The starting design is an antibody Fv against the sulfur relay protein TusB/DsrH from Pasteurellaceae.

Target sequence, possibly a single domain: MLYTLSKAQYDLNELTPILAQITENDALVLWQDGVLLAVKYPQLFTKISHLFILTNDIEARGLSPLFKSITLTEFVKITETFYPQVAL

Starting design: VH: QVQLVQSGAEVKKPGSSVKVSCKASGYTFNNYAISWVRQAPGQGLEWMGRILISFGTTNYAQKFQGRVTITADKSTSTAYMELSSLRSEDTAVYYCARQPPRYNTDDNEEYWGQGTTVTVSS VL: QSVLTQPPSASGTPGQRVTISCSGSSSLLEFYLFNWYQQLPGTAPKLLIYDNNKRPRGVPDRFSGSKSGTSASLAISGLQSEDEADYYCAAQFNNGSSEVFGGGIKLTVL

Predicted starting complex, target first:
Amino acid sequence: MLYTLSKAQYDLNELTPILAQITENDALVLWQDGVLLAVKYPQLFTKISHLFILTNDIEARGLSPLFKSITLTEFVKITETFYPQVAL
Amino acid sequence: QVQLVQSGAEVKKPGSSVKVSCKASGYTFNNYAISWVRQAPGQGLEWMGRILISFGTTNYAQKFQGRVTITADKSTSTAYMELSSLRSEDTAVYYCARQPPRYNTDDNEEYWGQGTTVTVSS
Amino acid sequence: QSVLTQPPSASGTPGQRVTISCSGSSSLLEFYLFNWYQQLPGTAPKLLIYDNNKRPRGVPDRFSGSKSGTSASLAISGLQSEDEADYYCAAQFNNGSSEVFGGGIKLTVL
């Protein structure tokens, strides 16, 4: 599956169990305001094998990437490998 | 200078455990991950797992899940790898390595310990 | 079955260009980063190429790496006798939470 996080704030009590279900056959993309979660709560993502952060969104906010960032073109390729998509 | 110094060679019996140490110096220990890789005689490299020091997060290769434990002591800048229920096929040289940072920096060097020979025999 | 497959040996003569291959068996490897390691006899491995095609400080530019889909290649130009070693490809998850090594290839310089 492909999970995406686009918002700056989530209920962590609801989000944490969902992230715990992510396996090595799934991917998680942080984009838009979701990139802020990697800075605010990096510990939530340290066990996720296929974690990606959209480069345009991290750079637009003046943040230093803590995790690997990807281009929009690379994001499209990820959607072709990891499906269906679940927007969280 | 970055240096990883491992504990000395060990001879172990089947069914026992071994704990190898890896003392780091010359850099900020908490900023990097330490990985463990082994190499059986005449064979290739085998990744065992890693610890992300700052968060205490560990990841293990599926083959070793349940037998390997990787820990670190921040106060002594020392990482440890413990392998339990030893078998003769666990005879190998065990290496620790400091991984390069995962984010884009000019510090992209990887440093390896000298290796620790573990022999498992009756 | 190995996730990464390398031929067991290769050879070349001084001054030649040699290409060492690494074949991946999983489509997920499209999203991995490939590293290359050199291991001289009796020594720990040394990182030679990281992130598919980048060289650490101190590695000569005659070593180059590339990735195509799920496979990787290491090219050594201007082959020298000191390049005789074992070479390992490795594939790493983008956050470094897992790594897998190929079986290694012994390069002989004739």
């Amino acid at each position: 599956m492909l999970y995406t996080l686009s918002k700056a704030q989530y209920d962590l009590n609801e989000l944490t169990p969902i992230l715990a279900q992510i396996t090595e056959n799934d991917a998680l993309v942080l984009w838009q305001d979701g990139v802020l979660l990697a800075v605010k709560y990096p510990q939530l993502f340290t066990k996720i094998s296929h974690l990606f952060i959209l480069t345009n969104d991290i750079e637009a906010r003046g943040l230093s990437p803590l995790f690997k960032s990807i281009t929009l073109t690379e994001f499209v390729k990820i959607t072709e490998t990891f499906y269906p998509q679940v927007a969280l | 200078q970055v240096q990883l110094v491992q504990s000395g060679a060990e001879v172990k019996k089947p069914g026992s455990s071994v704990k190898v140490s890896c003392k780091a110096s010359g850099y900020t220990f908490n900023n990097y991950a330490i990985s463990w890789v082994r190499q059986a005689p005449g064979q290739g490299l085998e990744w065992m797992g890693r610890i992300l020091i700052s968060f205490g997060t560990t990841n293990y290769a599926q083959k070793f899940q349940g037998r390997v434990t990787i820990t670190a002591d921040k106060s002594t800048s020392t990482a440890y790898m413990e392998l339990s229920s030893l078998r003769s096929e666990d005879t190998a040289v065990y290496y620790c390595a400091r991984q390069p940072p995962r984010y884009n920096t000019d510090d992209n060097e990887e440093y390896w310990g000298q290796g620790t020979t573990v022999t498992v025999s009756s | 079955q190995s996730v990464l497959t390398q031929p067991p040996s290769a050879s070349g003569t001084p001054g030649q260009r040699v290409t060492i291959s690494c074949s991946g068996s999983s489509s997920l490897l499209e999203f991995y980063l490939f590293n290359w390691y050199q291991q001289l006899p009796g020594t720990a491995p040394k990182l030679l190429i990281y992130d598919n095609n980048k060289r650490p400080r101190g590695v000569p530019d005659r070593f180059s790496g590339s990735k195509s889909g799920t496979s990787a290649s290491l090219a050594i130009s201007g082959l020298q006798s000191e390049d005789e070693a074992d070479y390992y490809c490795a594939a790493q998850f983008n956050n470094g939470s897992s790594e897998v090594f190929g079986g290694g290839i012994k390069l002989t310089v004739l």

All structures and binding effects described here are computed predictions, not laboratory measurements. Numbering is sequential along each chain; binder residues are marked VH or VL, and unmarked residues are the target's.

CDR-H2 lies against target P42, Q43, T46 and K47, while CDR-H3 reaches F67. CDR-L1 rests VL F31 on strand residue F52 and the helix around I78. CDR-L3 hydrogen bonds to the target backbone at I48 and L51.

One would expect the VH T57V candidate to bind more weakly than the starting design, the initial incumbent. This CDR-H2 threonine hydrogen bonds to T46 and lies against K47. Valine lacks its hydroxyl, which may account for the loss, but the variant cannot be placed reliably on the target.

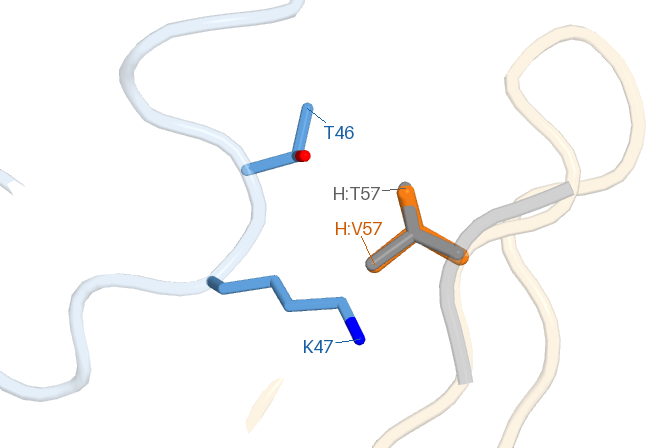
VH T57V beside target T46 and K47, with the old side chain gray, the new one orange and target residues blue. These views use one predicted model apiece and draw its polar contacts as dashes; some don't hold up in repeat predictions, and the text doesn't count them.

VL N95S is predicted to make no difference to binding. The CDR-L3 asparagine hydrogen bonds to the backbone of I48, and serine reaches that of both I48 and S49. Either small polar residue seems to suit this target loop. The asparagine stays.

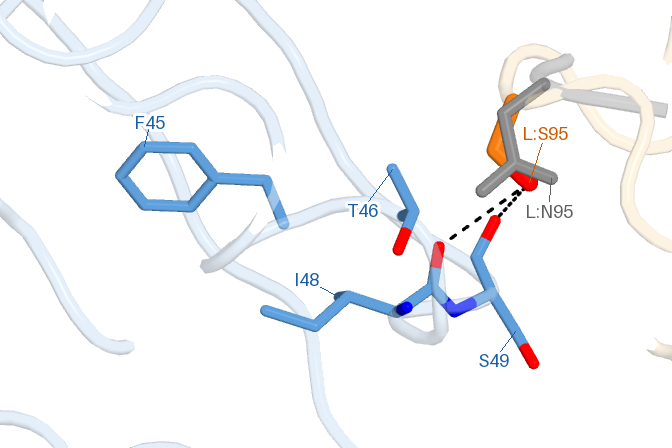
VL N95S with target F45, T46, I48 and S49.

For the binder carrying VL Y32H, predicted association is on par with the incumbent. Tyrosine in CDR-L1 leans on H50, whereas histidine hydrogen bonds to it. The trade appears even, and the change is not kept.

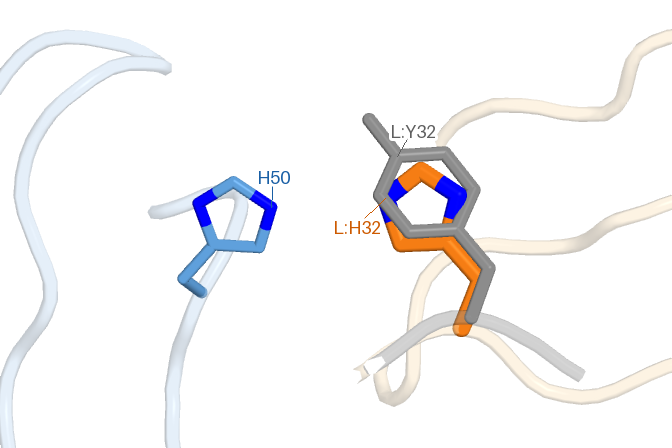
VL Y32H beside target H50.

The VL N94Y candidate is expected to bind more tightly than the incumbent. The CDR-L3 asparagine hydrogen bonds to the L51 backbone and touches F52 and K68. Tyrosine gives up that bond, but extends the packing to S69 and I70 and hydrogen bonds to helix residue E74. A broad ring with a polar tip plausibly suits this mixed surface. The change is carried forward.

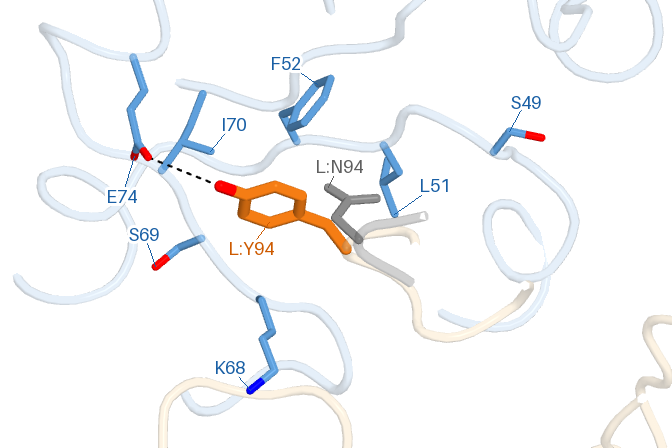
VL N94Y with target L51, F52, K68, S69, I70 and E74.

VH R102F is predicted to improve binding. In the incumbent, this CDR-H3 arginine shares a backbone hydrogen bond with K68 but holds its positive charge near that lysine. Phenylalanine settles against L66 instead, and VH Y103 loses contact with P65. Relief of repulsion and hydrophobic packing may both contribute. This candidate becomes the incumbent.

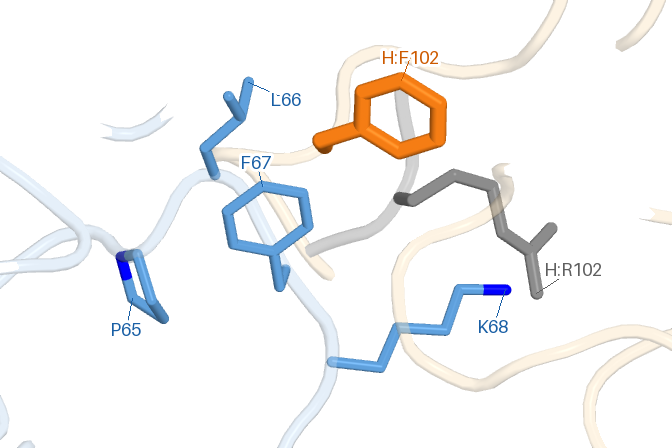
VH R102F beside target P65, L66, F67 and K68.

With the reversion VL Y94N, modelled association is disfavored relative to the incumbent. Asparagine bonds to the L51 and K68 backbones and still touches F52, but no longer reaches S69, I70 or E74; VL D51 also leaves K68. The backbone bonds apparently cannot replace the ring's reach, so tyrosine stays.

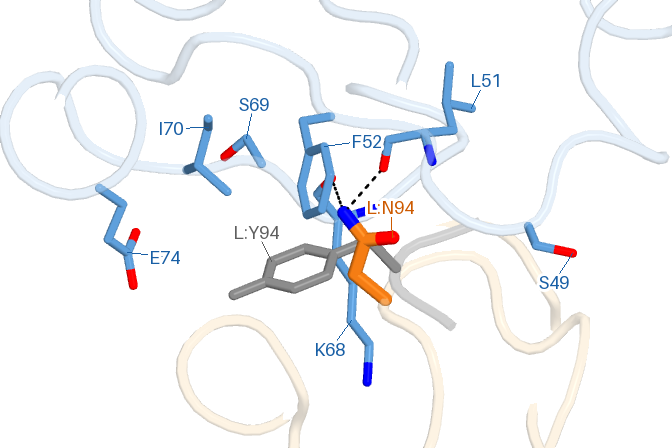
VL Y94N with target L51, F52, K68, I70 and E74.

One would expect VL N95I to bind more weakly than the incumbent. Asparagine here hydrogen bonds to the F45 and I48 backbones and rests against F67. Isoleucine finds no lasting contact, the pose moves, and VH F102 trades L66 for T46 and F67. The likely cause is a side chain unable to hydrogen bond to the loop.

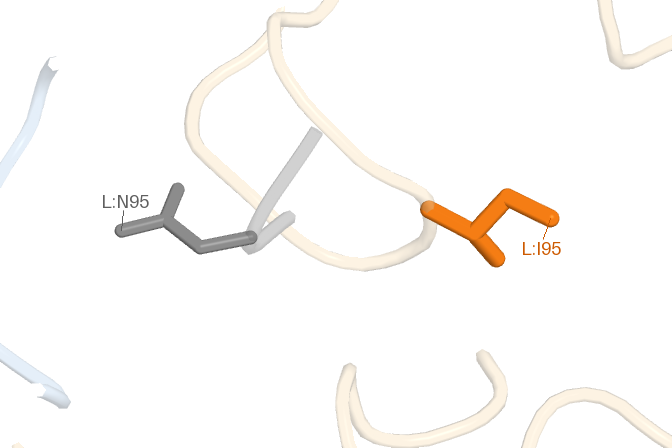
VL N95I, with the old binder laid onto the new pose and no target residue near enough to draw.

VL Y50W is predicted to impair binding. Neither residue at this framework position consistently touches the target. Neighboring VL D51 loses K68, while VH F55 gains Q43 and VH Y103 gains F67. The larger ring may disturb its surroundings, but no direct contact explains the result.

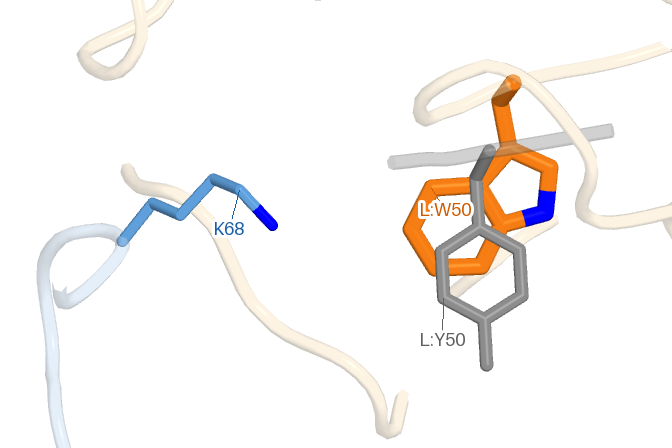
VL Y50W with target K68.

For the binder carrying VL F93P, computed association is strongly favored over the incumbent. Both residues lie against S49, so local packing does not explain the gain. Elsewhere, VL N95 adds a bond to the T46 backbone, VL L28 moves from F82 to E24, and CDR-H2 gives up some contact with T46 and K47. Proline restricts the backbone and may hold CDR-L3 in a suitable shape. It is carried forward.

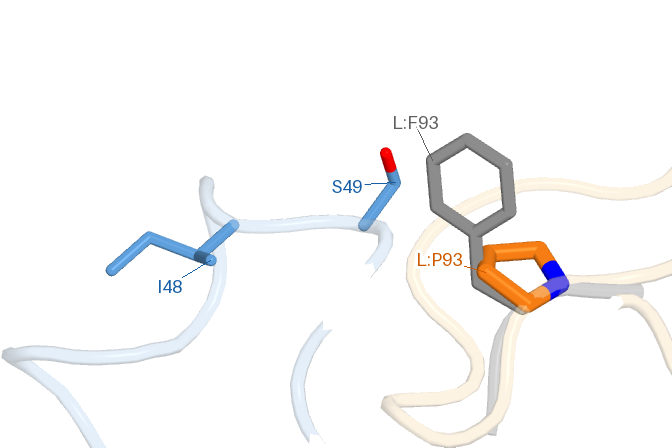
VL F93P beside target I48 and S49.

One would expect the VH Y103E candidate to bind about as tightly as the incumbent. The CDR-H3 tyrosine, now back against P65, gives way to a glutamate that touches and hydrogen bonds to S64. The position seems to tolerate either chemistry, and tyrosine is retained.

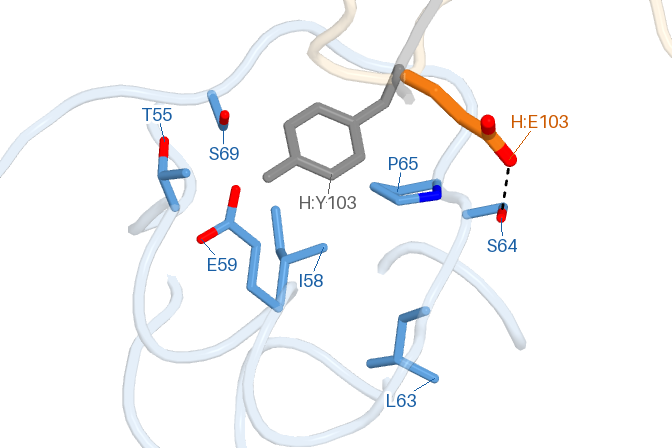
VH Y103E among target residues including E59, L63, S64 and P65.

VL N95L is expected to impair binding severely. Leucine keeps contact with L51 but loses F67 and the bonds to the F45, T46 and I48 backbones. The binder shifts, and VH F55 and VH F102 both come away from L66. With serine tolerated and isoleucine disfavored, this suggests that hydrogen bonding here anchors the pose.

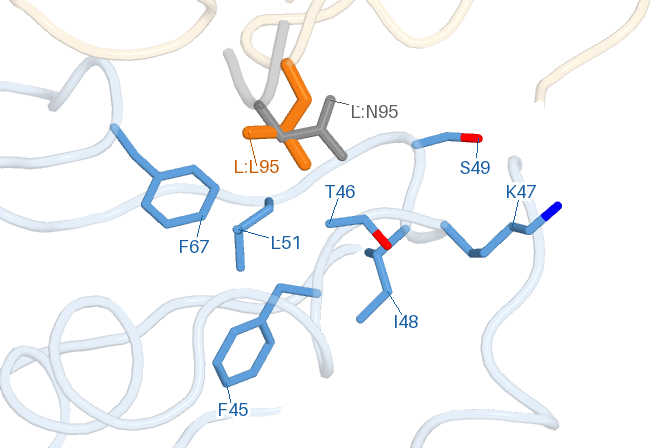
VL N95L with target F45, T46, I48, L51 and F67.

With VH L52D, predicted association is disfavored relative to the incumbent. The CDR-H2 leucine only grazes T46 and L66, and aspartate only grazes T46. Peripheral contacts rearrange, including a regained bond between VH T58 and K47. These contacts explain little, though a partly buried charge without a partner could be costly.

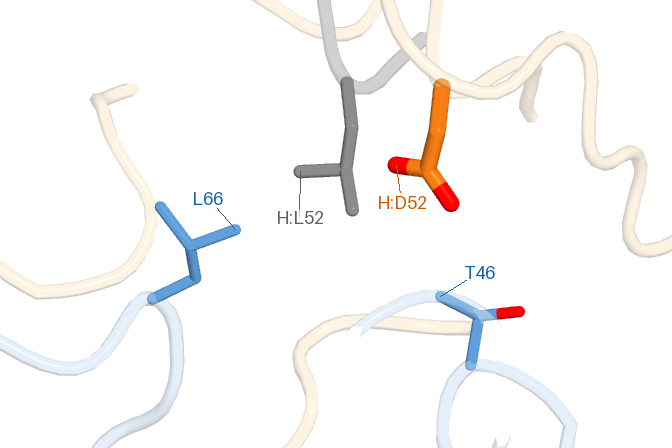
VH L52D near target T46 and L66.

The VL Y94P candidate is expected to bind far more weakly than the incumbent. Proline still touches F52 and K68, but loses S69, I70, the E74 hydrogen bond and tyrosine's backbone bond with K68. VL N95 also lets go of F45. Having neither an aromatic ring nor a backbone NH, proline seems poorly equipped for this position, however well it serves next door.

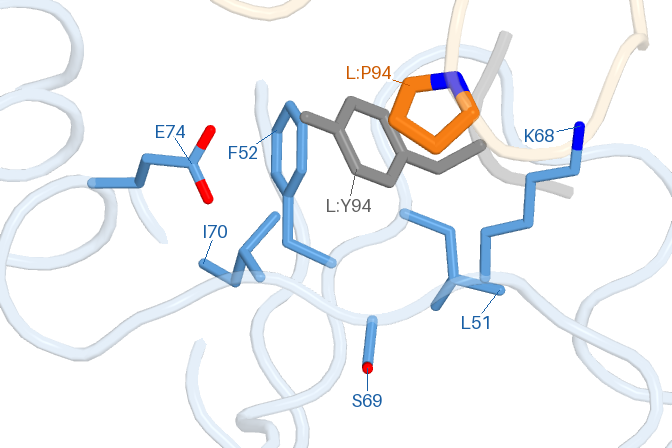
VL Y94P with target F52, K68, S69, I70 and E74.

VL L28F is predicted to leave binding about the same. Leucine in CDR-L1 contacts E24 and H50, while phenylalanine merely brushes H50. Those contacts apparently contribute little, and the incumbent stands.

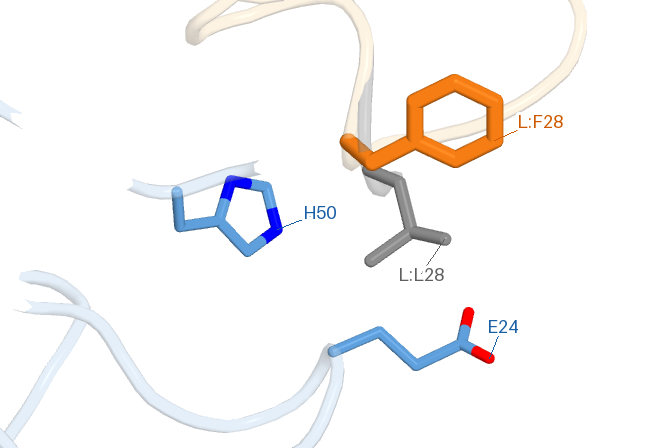
VL L28F beside target E24 and H50.

For VL Y94N, now made alongside VL P93, computed association is strongly disfavored relative to the incumbent. Tyrosine's packing and hydrogen bonds give way to glancing contacts with S49, L51, F52 and K68, and VL N95 loses F45 and L51. Asparagine does not recover its earlier backbone bonds, which may be why the reversion costs more in this background.

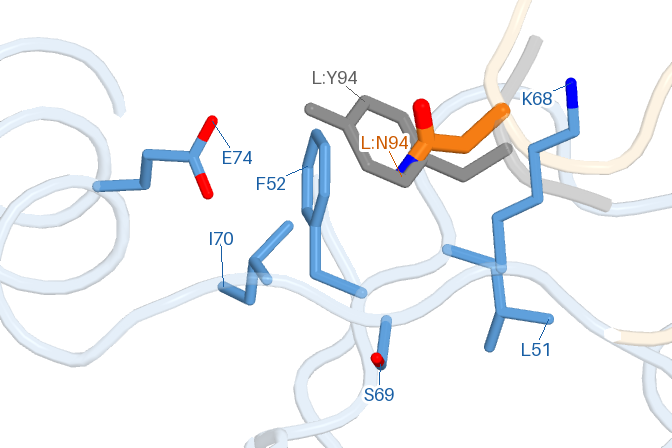
VL Y94N amid target L51, F52, K68, S69, I70 and E74.

One would expect VL L33T to bind more weakly than the incumbent. The CDR-L1 leucine lies against K68, whereas threonine holds no stable contact. The pose changes, VH F55 leaves L66, and VH N59 loses its bond to the T46 backbone. Leucine's longer nonpolar side chain may brace the binder against the lysine.

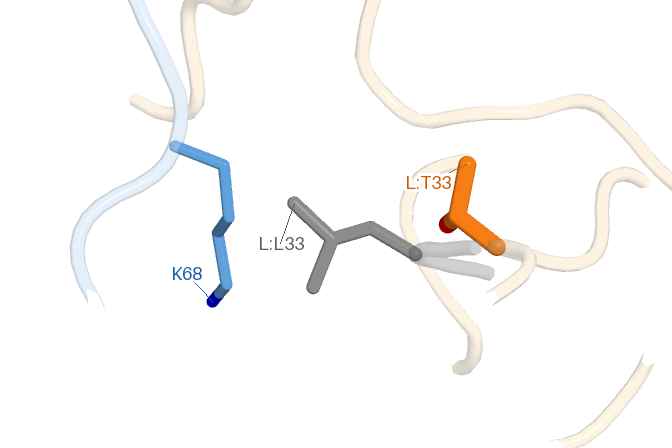
VL L33T beside target K68.

The best design of the series combines VH R102F with VL F93P/N94Y. Its interface is confidently modelled, and it is predicted to bind far better than the start.

Final design: VH: QVQLVQSGAEVKKPGSSVKVSCKASGYTFNNYAISWVRQAPGQGLEWMGRILISFGTTNYAQKFQGRVTITADKSTSTAYMELSSLRSEDTAVYYCARQPPFYNTDDNEEYWGQGTTVTVSS VL: QSVLTQPPSASGTPGQRVTISCSGSSSLLEFYLFNWYQQLPGTAPKLLIYDNNKRPRGVPDRFSGSKSGTSASLAISGLQSEDEADYYCAAQPYNGSSEVFGGGIKLTVL

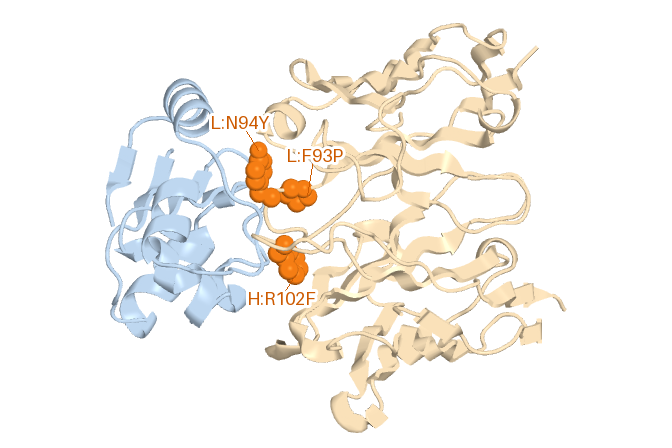
The whole final complex, with the target pale blue, the binder pale orange and side chains that differ from the start as orange spheres.

The predictions favor an interface built around CDR-L3. They prefer proline at VL 93, tyrosine at VL 94 to span target F52, K68 to I70 and E74, and a small hydrogen-bonding residue at VL 95 to meet the backbone around I48. Target K68 is further engaged by leucine at VL 33 and a salt bridge from VL D51, while VL F31 covers F52, I78, T81 and F82. On the heavy chain, phenylalanines at VH 55 and VH 102 meet L66, and VH T57 and VH N59 hold T46. The roles of VL F31, VL D51, VH F55 and VH N59 rest on modelled contacts alone.

The predictions disfavor aliphatic residues at VL 95, asparagine or proline at VL 94, and arginine at VH 102 near K68. They also count against aspartate at VH 52, valine at VH 57, threonine at VL 33 and tryptophan at VL 50. VL 28, VL 32 and VH 103 each tolerate the change tried and appear to offer the most freedom.